User: The target is an anti-sigma regulatory factor (Ser/Thr protein kinase) from Treponema.

Target sequence: MPVKIFEAADENLEAVNDFIHEQIKPFSCHSQTLFQIDLAVEEIFVNISHYAYSPDKGTVQIDCSVEKTSDAPAKLTVSFTDSGKAFNPLEKPDPDITASVEEREIGGLGIFLTKKYMDTVSYVRKNNRNVLTITKTIS

Starting nanobody, numbered sequentially like the target: QLQLVESGGGLVQAGGSLRLSCTASGSISSMGWFRQGPGKEREFVAYIFSISGSIYYADSVKGRFTISRDNAKNTLYLQMNSLKSEDTAVYYCAAKGIGRNGNQIVWGKGTRVTVSS

Predicted complex (target, then binder):
């Protein structure tokens, strides 16, 4: 399973995308499916970059593979592992009682669209690490 | 306090053209257009990723619609050519704000496009 470690910073998002797209390229993924993958990856990686280690710095390990069996569509699996603060982006945060803002949404529309577009999104906290895994059928 | 204001919708004949505009009132990192047709869920139309620079279109509009952004005016455009009755929908601008919470997408109120047969 291909694995790369990146500094958790926005400027590395392009390199993260390149790594994931390299695994997808042999399978001729439709542009709408690639958009959906890129949207999920950006949401997840940017959240790690902004919040996992703040105010400190850290890294994210990205495991990315495509599984193709003879009778099934190709399936992308991407896992994001960080050693930052425990945070499950799939859970609804408590309301901020100090604000009257009607537009406050947990995880924002980005994580909502991630859940809508991916086949699965899962989270575990173990060994003082966050592991977020997404899967998507790509061909 | 990111706010988005769409304009440019209207009634147009099939085969015609419209240009939609979306002006943002704050700092944004990425923007796109979505639409909701009668009795349907909101669907992706076109999106610009600011960090990667990638531009994506839904297959149904590829070759007919062009998304662009004027950073000086903080404005997103959608040029819609060769319009079909299937393009009839309320078109929504969506943008990701720049902020420490980093996870909020803001929607405009939408602008209606009606393509007459």
């Amino acid at each position: 399973m291909p694995v790369k470690i990146f500094e958790a910073a926005d400027e590395n998002l392009e390199a993260v995308n390149d790594f994931i797209h390299e695994q997808i390229k042999p399978f001729s993924c439709h542009s709408q499916t690639l958009f959906q993958i890129d949207l999920a990856v950006e949401e997840i990686f940017v959240n790690i970059s902004h919040y996992a280690y703040s105010p400190d710095k850290g890294t994210v390990q990205i495991d990315c593979s495509v599984e193709k069996t003879s009778d099934a569509p190709a399936k992308l699996t991407v896992s994001f592992t960080d050693s930052g603060k425990a945070f499950n982006p799939l859970e609804k945060p408590d309301p901020d009682i100090t604000a009257s803002v009607e537009e406050r949404e947990i995880g924002g529309l980005g994580i909502f669209l991630t859940k809508k577009y991916m086949d699965t999104v899962s989270y575990v906290r173990k060994n003082n690490r966050n592991v977020l895994t997404i899967t998507k059928t790509i061909s | 306090q990111l706010q988005l204001v769409e304009s440019g919708g209207g009634l147009v004949q099939a085969g015609g053209s419209l240009r939609l505009s979306c002006t943002a009132s704050g700092s944004i990192s990425s923007m796109g257009w979505f639409r909701q047709g009668p009795g349907k869920e909101r669907e992706f139309v076109a999106y610009i990723f600011s960090i990667s620079g990638s531009i994506y279109y839904a297959d149904s509009v590829k070759g007919r619609f062009t998304i662009s952004r004027d950073n000086a005016k903080n404005t997103l455009y959608l040029q819609m050519n060769s319009l079909k009755s299937e393009d009839t929908a309320v078109y929504y601008c969506a943008a990701k704000g720049i902020g420490r919470n980093g996870n909020q997408i803001v929607w405009g109120k939408g602008t209606r496009v009606t393509v007459s047969s």

Advisor: The structures and binding effects, however plausible, are computed rather than measured.

User: Which way does affinity move with N to F at binder position 101?

Advisor: It is predicted to stay about level, so the starting design remains the incumbent. N101 only grazes target Y51, and the phenylalanine finds no lasting partner.

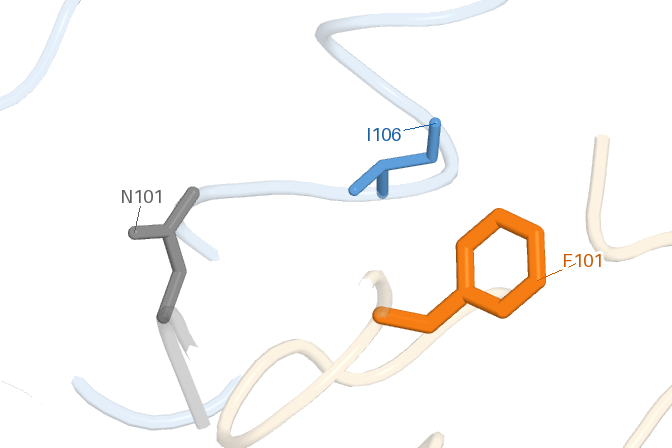
N to F at position 101 near target I106, with the old side chain gray, the new one orange and target residues blue. Each close-up shows one of several predicted models, with close polar atoms joined by dashes; the text follows the consensus of the predictions, so the two can differ.

User: Is the interaction likely to be reinforced by Q to H at position 104 with I to L at position 105?

Advisor: No, it is likely left much as is, and neither edit is kept. H104 rests against target G108, which Q104 only brushes, while L105 keeps target L113 but gives up G110.

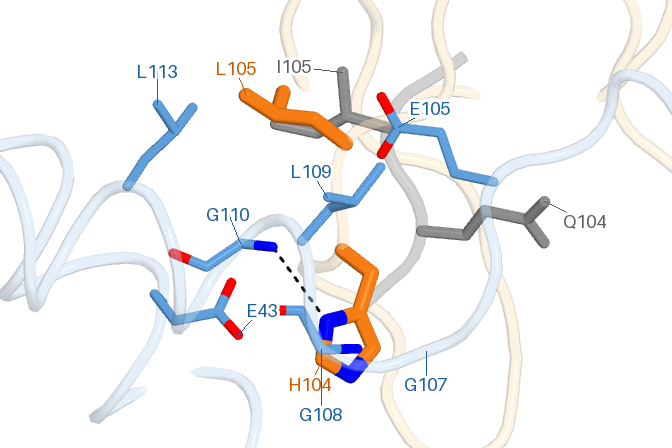
Q to H at position 104 and I to L at position 105, with target G108, G110 and L113.

User: Could S to T at position 52 with N to R at position 103 boost binding?

Advisor: Yes, they likely boost it, and this variant becomes the incumbent. S52 hardly reaches target N17, whereas T52 packs against target L13 and E14. Position 103 trades target G107 for a salt bridge to E43 and packing on V46 and N47. Binder S30 and K96 also gain polar contacts with target E42. Both the extra methyl and the positive charge could help, but their effects are not separated.

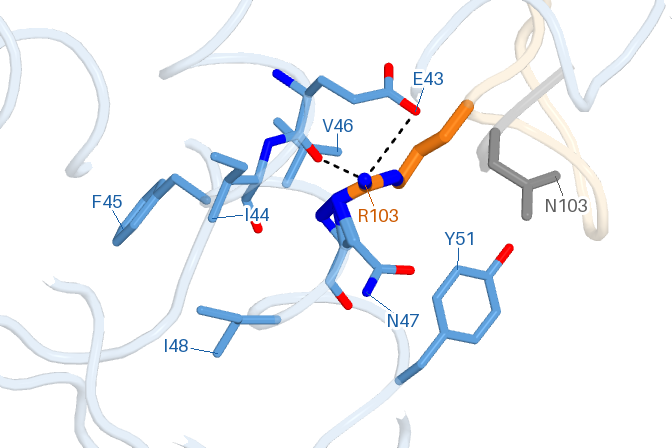
N to R at position 103, with target E43, V46 and N47.

User: Where does affinity go with T to K at position 52?

Advisor: Sharply downward, in the prediction, so T52 stays. Lysine still touches target E14 but loses L13, and forms no salt bridge in return. A short side chain seems to fit this helix surface better.

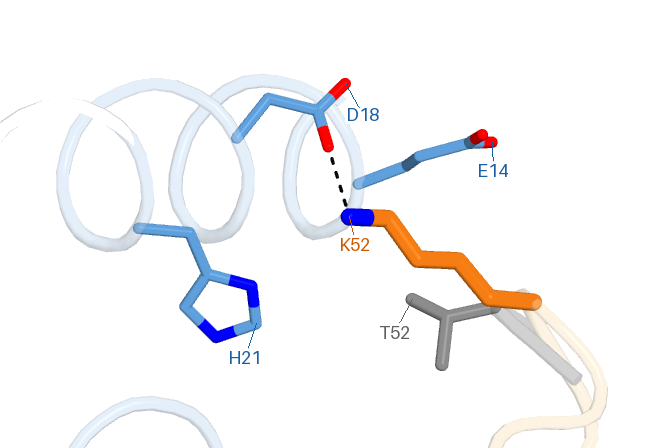
T to K at position 52, with target E14, D18 and H21.

User: Is F to D at position 49 likely to strengthen the interaction?

Advisor: No, it likely undermines it severely. F49 lies against target F35, D38, L39 and E42, whereas the variant has no reliable pose. Aspartate presumably sacrifices that packing and brings negative charge to an acidic patch.

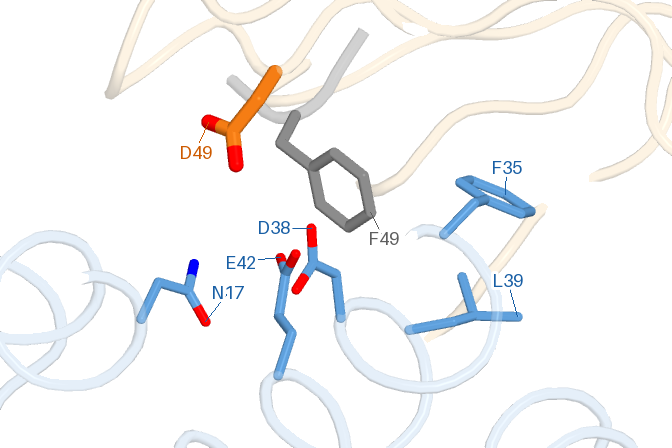
F to D at position 49, with target F35, D38, L39 and E42.

User: Could Y to K at position 47 with F to L at position 49 improve binding?

Advisor: No, binding likely falls steeply. Both original rings cover target F35 and L39, and without them the binder cannot be placed with confidence. Lost aromatic packing is a plausible cause, though each edit's share is unknown.

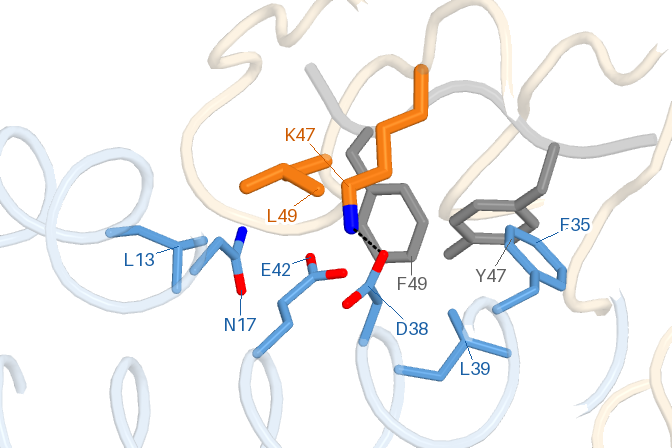
Y to K at position 47 and F to L at position 49, with target F35, D38, L39 and E42.

User: In which direction does S to Y at position 29 move affinity?

Advisor: Strongly upward, by prediction, and Y29 joins the incumbent. Serine has no stable contact, while tyrosine reaches target E42 and V46, probably covering surface that serine leaves unused. The pose shifts too, adding hydrogen bonds from binder D59 to target H30 and from binder K96 to the backbone of target L39.

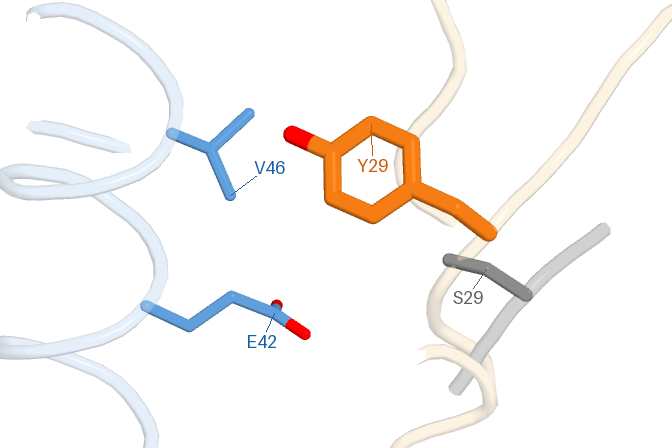
S to Y at position 29, with target E42 and V46.

User: Is Y to M at position 56 likely to reinforce the interaction?

Advisor: No, it likely weakens it. Methionine preserves the packing on target L34 and F35 but loses tyrosine's contact and hydrogen bond with D38. Hydrophobic contact alone appears to fall short here.

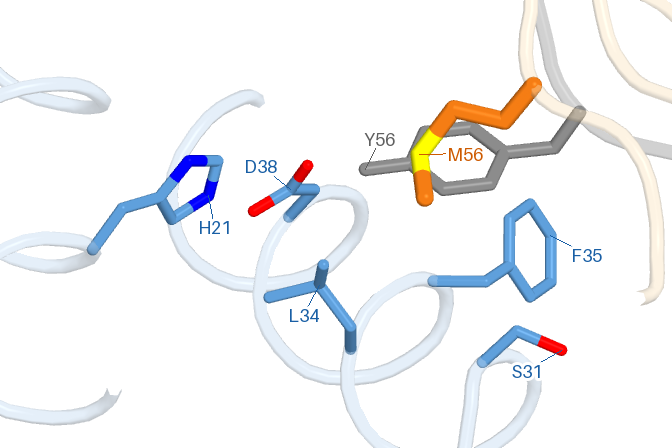
Y to M at position 56, with target L34, F35 and D38.

User: Could Y to F at position 56 with G to E at position 102 boost binding?

Advisor: No, they likely reduce it. F56 holds target L34 and F35 but lacks the hydroxyl that bonds to D38. G102 only skims target Y51, and binder E102 merely skims H50 and Y51. The lost hydrogen bond echoes the methionine variant, although the glutamate may contribute.

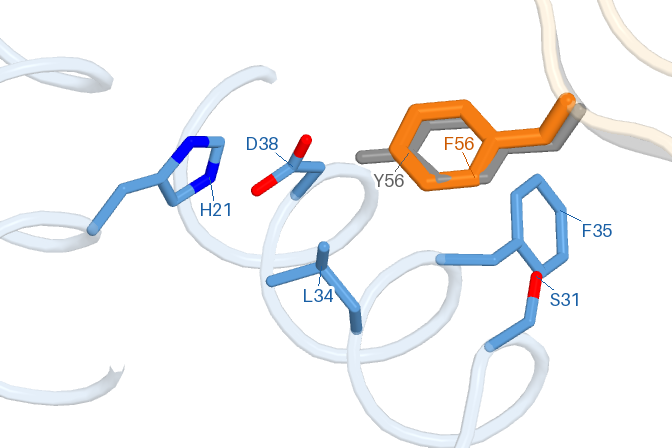
Y to F at position 56, with target L34, F35 and D38.

User: How does affinity respond to K to E at position 96 with I to D at position 105?

Advisor: It is expected to drop sharply. K96 forms salt bridges with target E42 and E43, whereas E96 confronts them with like charge. I105 packs on target L109 and G110; D105 keeps L109 and bonds to the G110 backbone, but also sits near E43. Repulsion probably outweighs the new contacts.

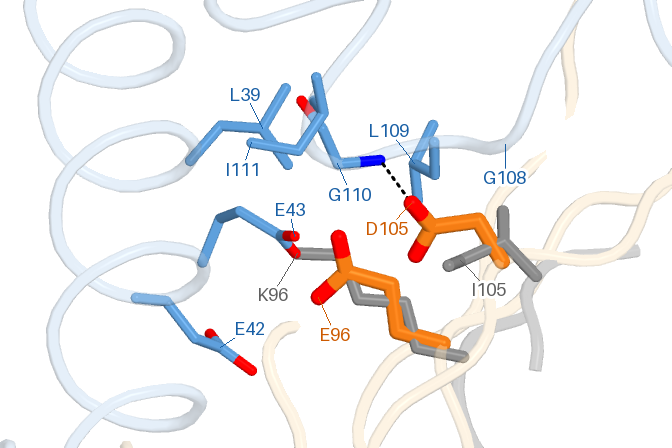
K to E at position 96 and I to D at position 105, with target E42, E43, L109 and G110.

User: Is the interaction likely to gain from Y to V at position 56 with R to Y at position 103?

Advisor: No, it likely suffers badly. V56 retains target F35 but loses L34 and D38. Y103 packs on target E43, V46 and N47 and makes backbone hydrogen bonds, yet forfeits arginine's salt bridge to E43. Either loss could be responsible, or both.

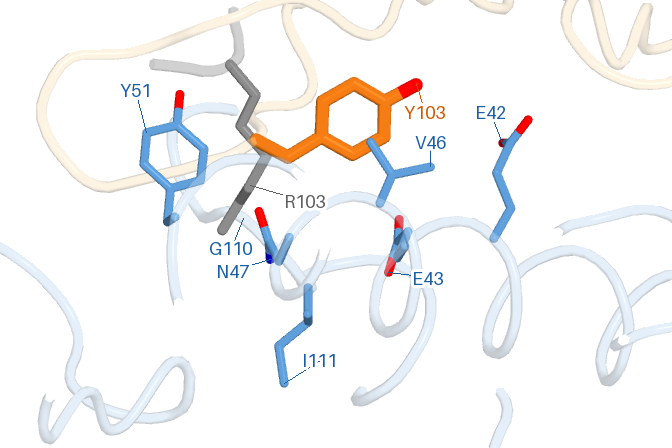
R to Y at position 103, with target E43, V46, N47 and G110.

User: Could G to N at position 53 tighten binding?

Advisor: No, binding likely stays about level, and the incumbent keeps G53. Neither residue makes a steady contact with the target.

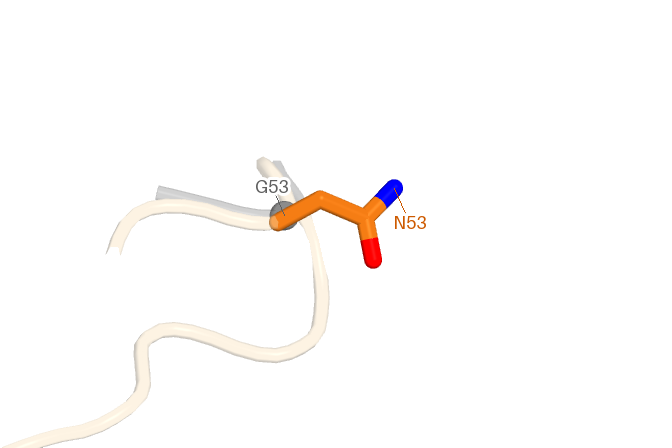
G to N at position 53, with no target residue near enough to draw.

User: Which way does Y to F at position 47 take affinity?

Advisor: Downward, as modelled. Both rings sit against target F35 and L39, so the local contacts do not explain it. Elsewhere, binder D59 loses its hydrogen bond to target H30, which may contribute.

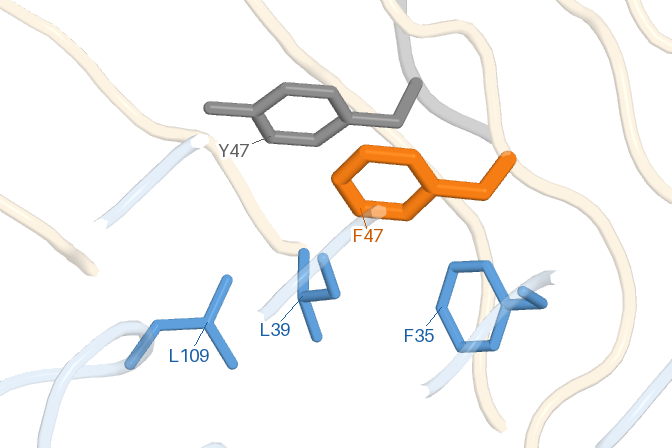
Y to F at position 47, with target F35, L39 and L109.

User: Is the interaction likely to be reinforced by I to L at position 51?

Advisor: Yes, likely reinforced, and L51 enters the incumbent. Both isomers touch target D10 and L13, but the pose shifts and binder F34 and Y47 now reach target L109, while binder K96 loses its backbone bond to target L39. The different branching may help indirectly, by changing how the binder sits.

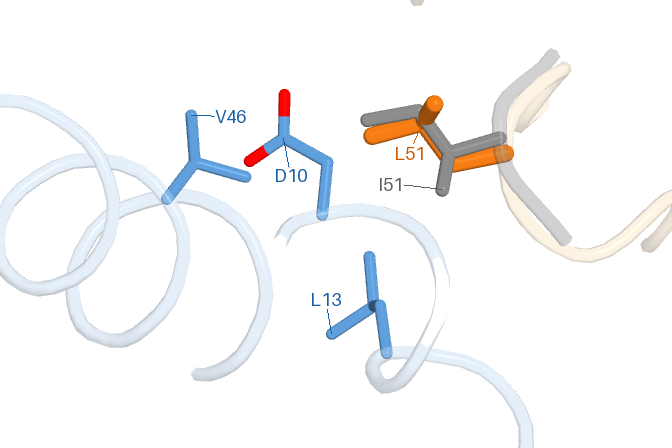
I to L at position 51, with target D10, L13 and V46.

User: Could K to Y at position 96 boost binding?

Advisor: No, it likely reduces it greatly. Tyrosine packs against target L39 and L113 in place of lysine's salt bridges to E42 and E43 and contact with L109. Binder R103 picks up a bridge to target E42, apparently too little to replace the positive charge at 96.

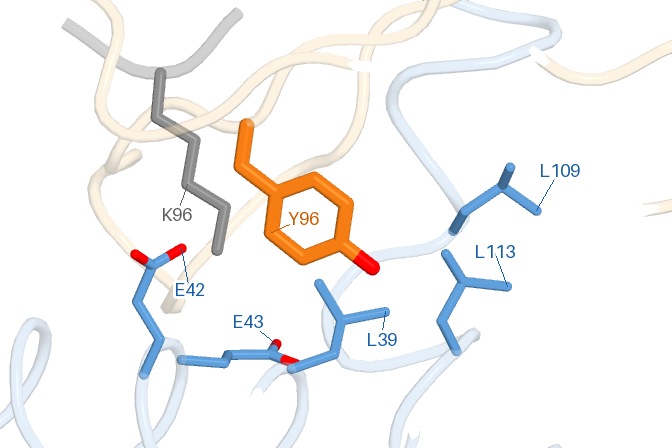
K to Y at position 96, with target L39, E42, E43 and L113.

User: Where does affinity head with Y to V at position 47?

Advisor: Far downward, by prediction, so Y47 stays. Tyrosine spans target F35, L39 and L109. Valine is probably too short to do so, though its pose is too uncertain to assign contacts.

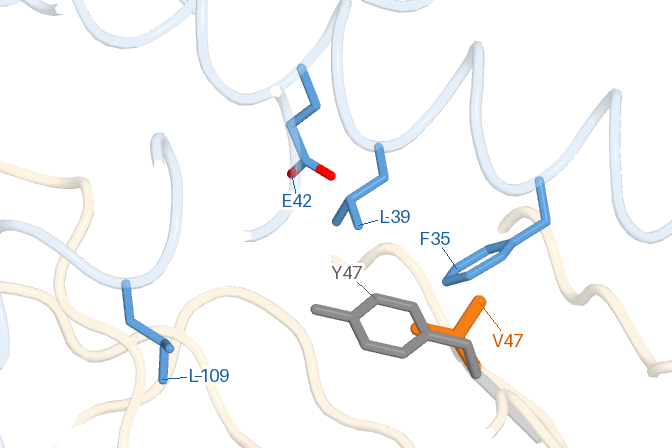
Y to V at position 47, with target F35, L39 and L109.

User: Which design ranks best overall?

Advisor: The incumbent, carrying S to Y at position 29, I to L at position 51, S to T at position 52 and N to R at position 103. It is predicted to bind far better than the start, with a confidently modelled interface.

Its sequence: QLQLVESGGGLVQAGGSLRLSCTASGSIYSMGWFRQGPGKEREFVAYIFSLTGSIYYADSVKGRFTISRDNAKNTLYLQMNSLKSEDTAVYYCAAKGIGRNGRQIVWGKGTRVTVSS

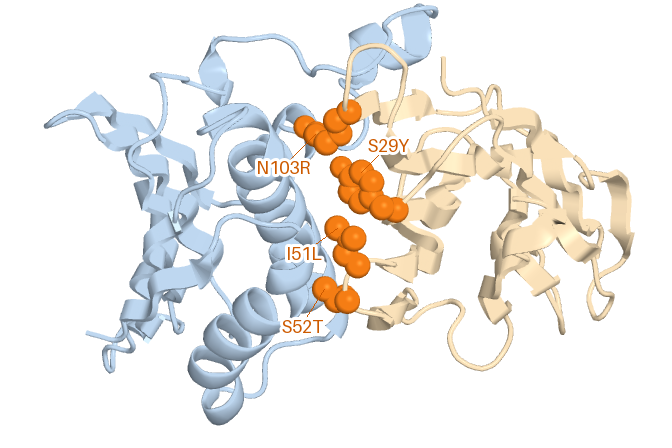
The whole final complex, target pale blue and binder pale orange, with side chains that differ from the start as orange spheres.

User: What does this target want from a binder?

Advisor: The predictions favor aromatic cover for the target helix bearing F35 and L39, supplied by binder Y47, F49 and Y56. Tyrosine is preferred at 47, and at 56, where it bonds to target D38. Another tyrosine at 29 extends the cover to target E42 and V46.

They also favor positive charge facing target E42 and E43, most clearly from binder K96 and probably from R103, which is never edited alone. Near target L13, they prefer leucine at 51 and a compact threonine at 52.

They argue against acidic residues facing target D38, E42 or E43, against replacing the central rings with nonaromatic side chains, and against lysine at 52. The edits at binder positions 53 and 101, which hardly meet the target, bring no predicted gain.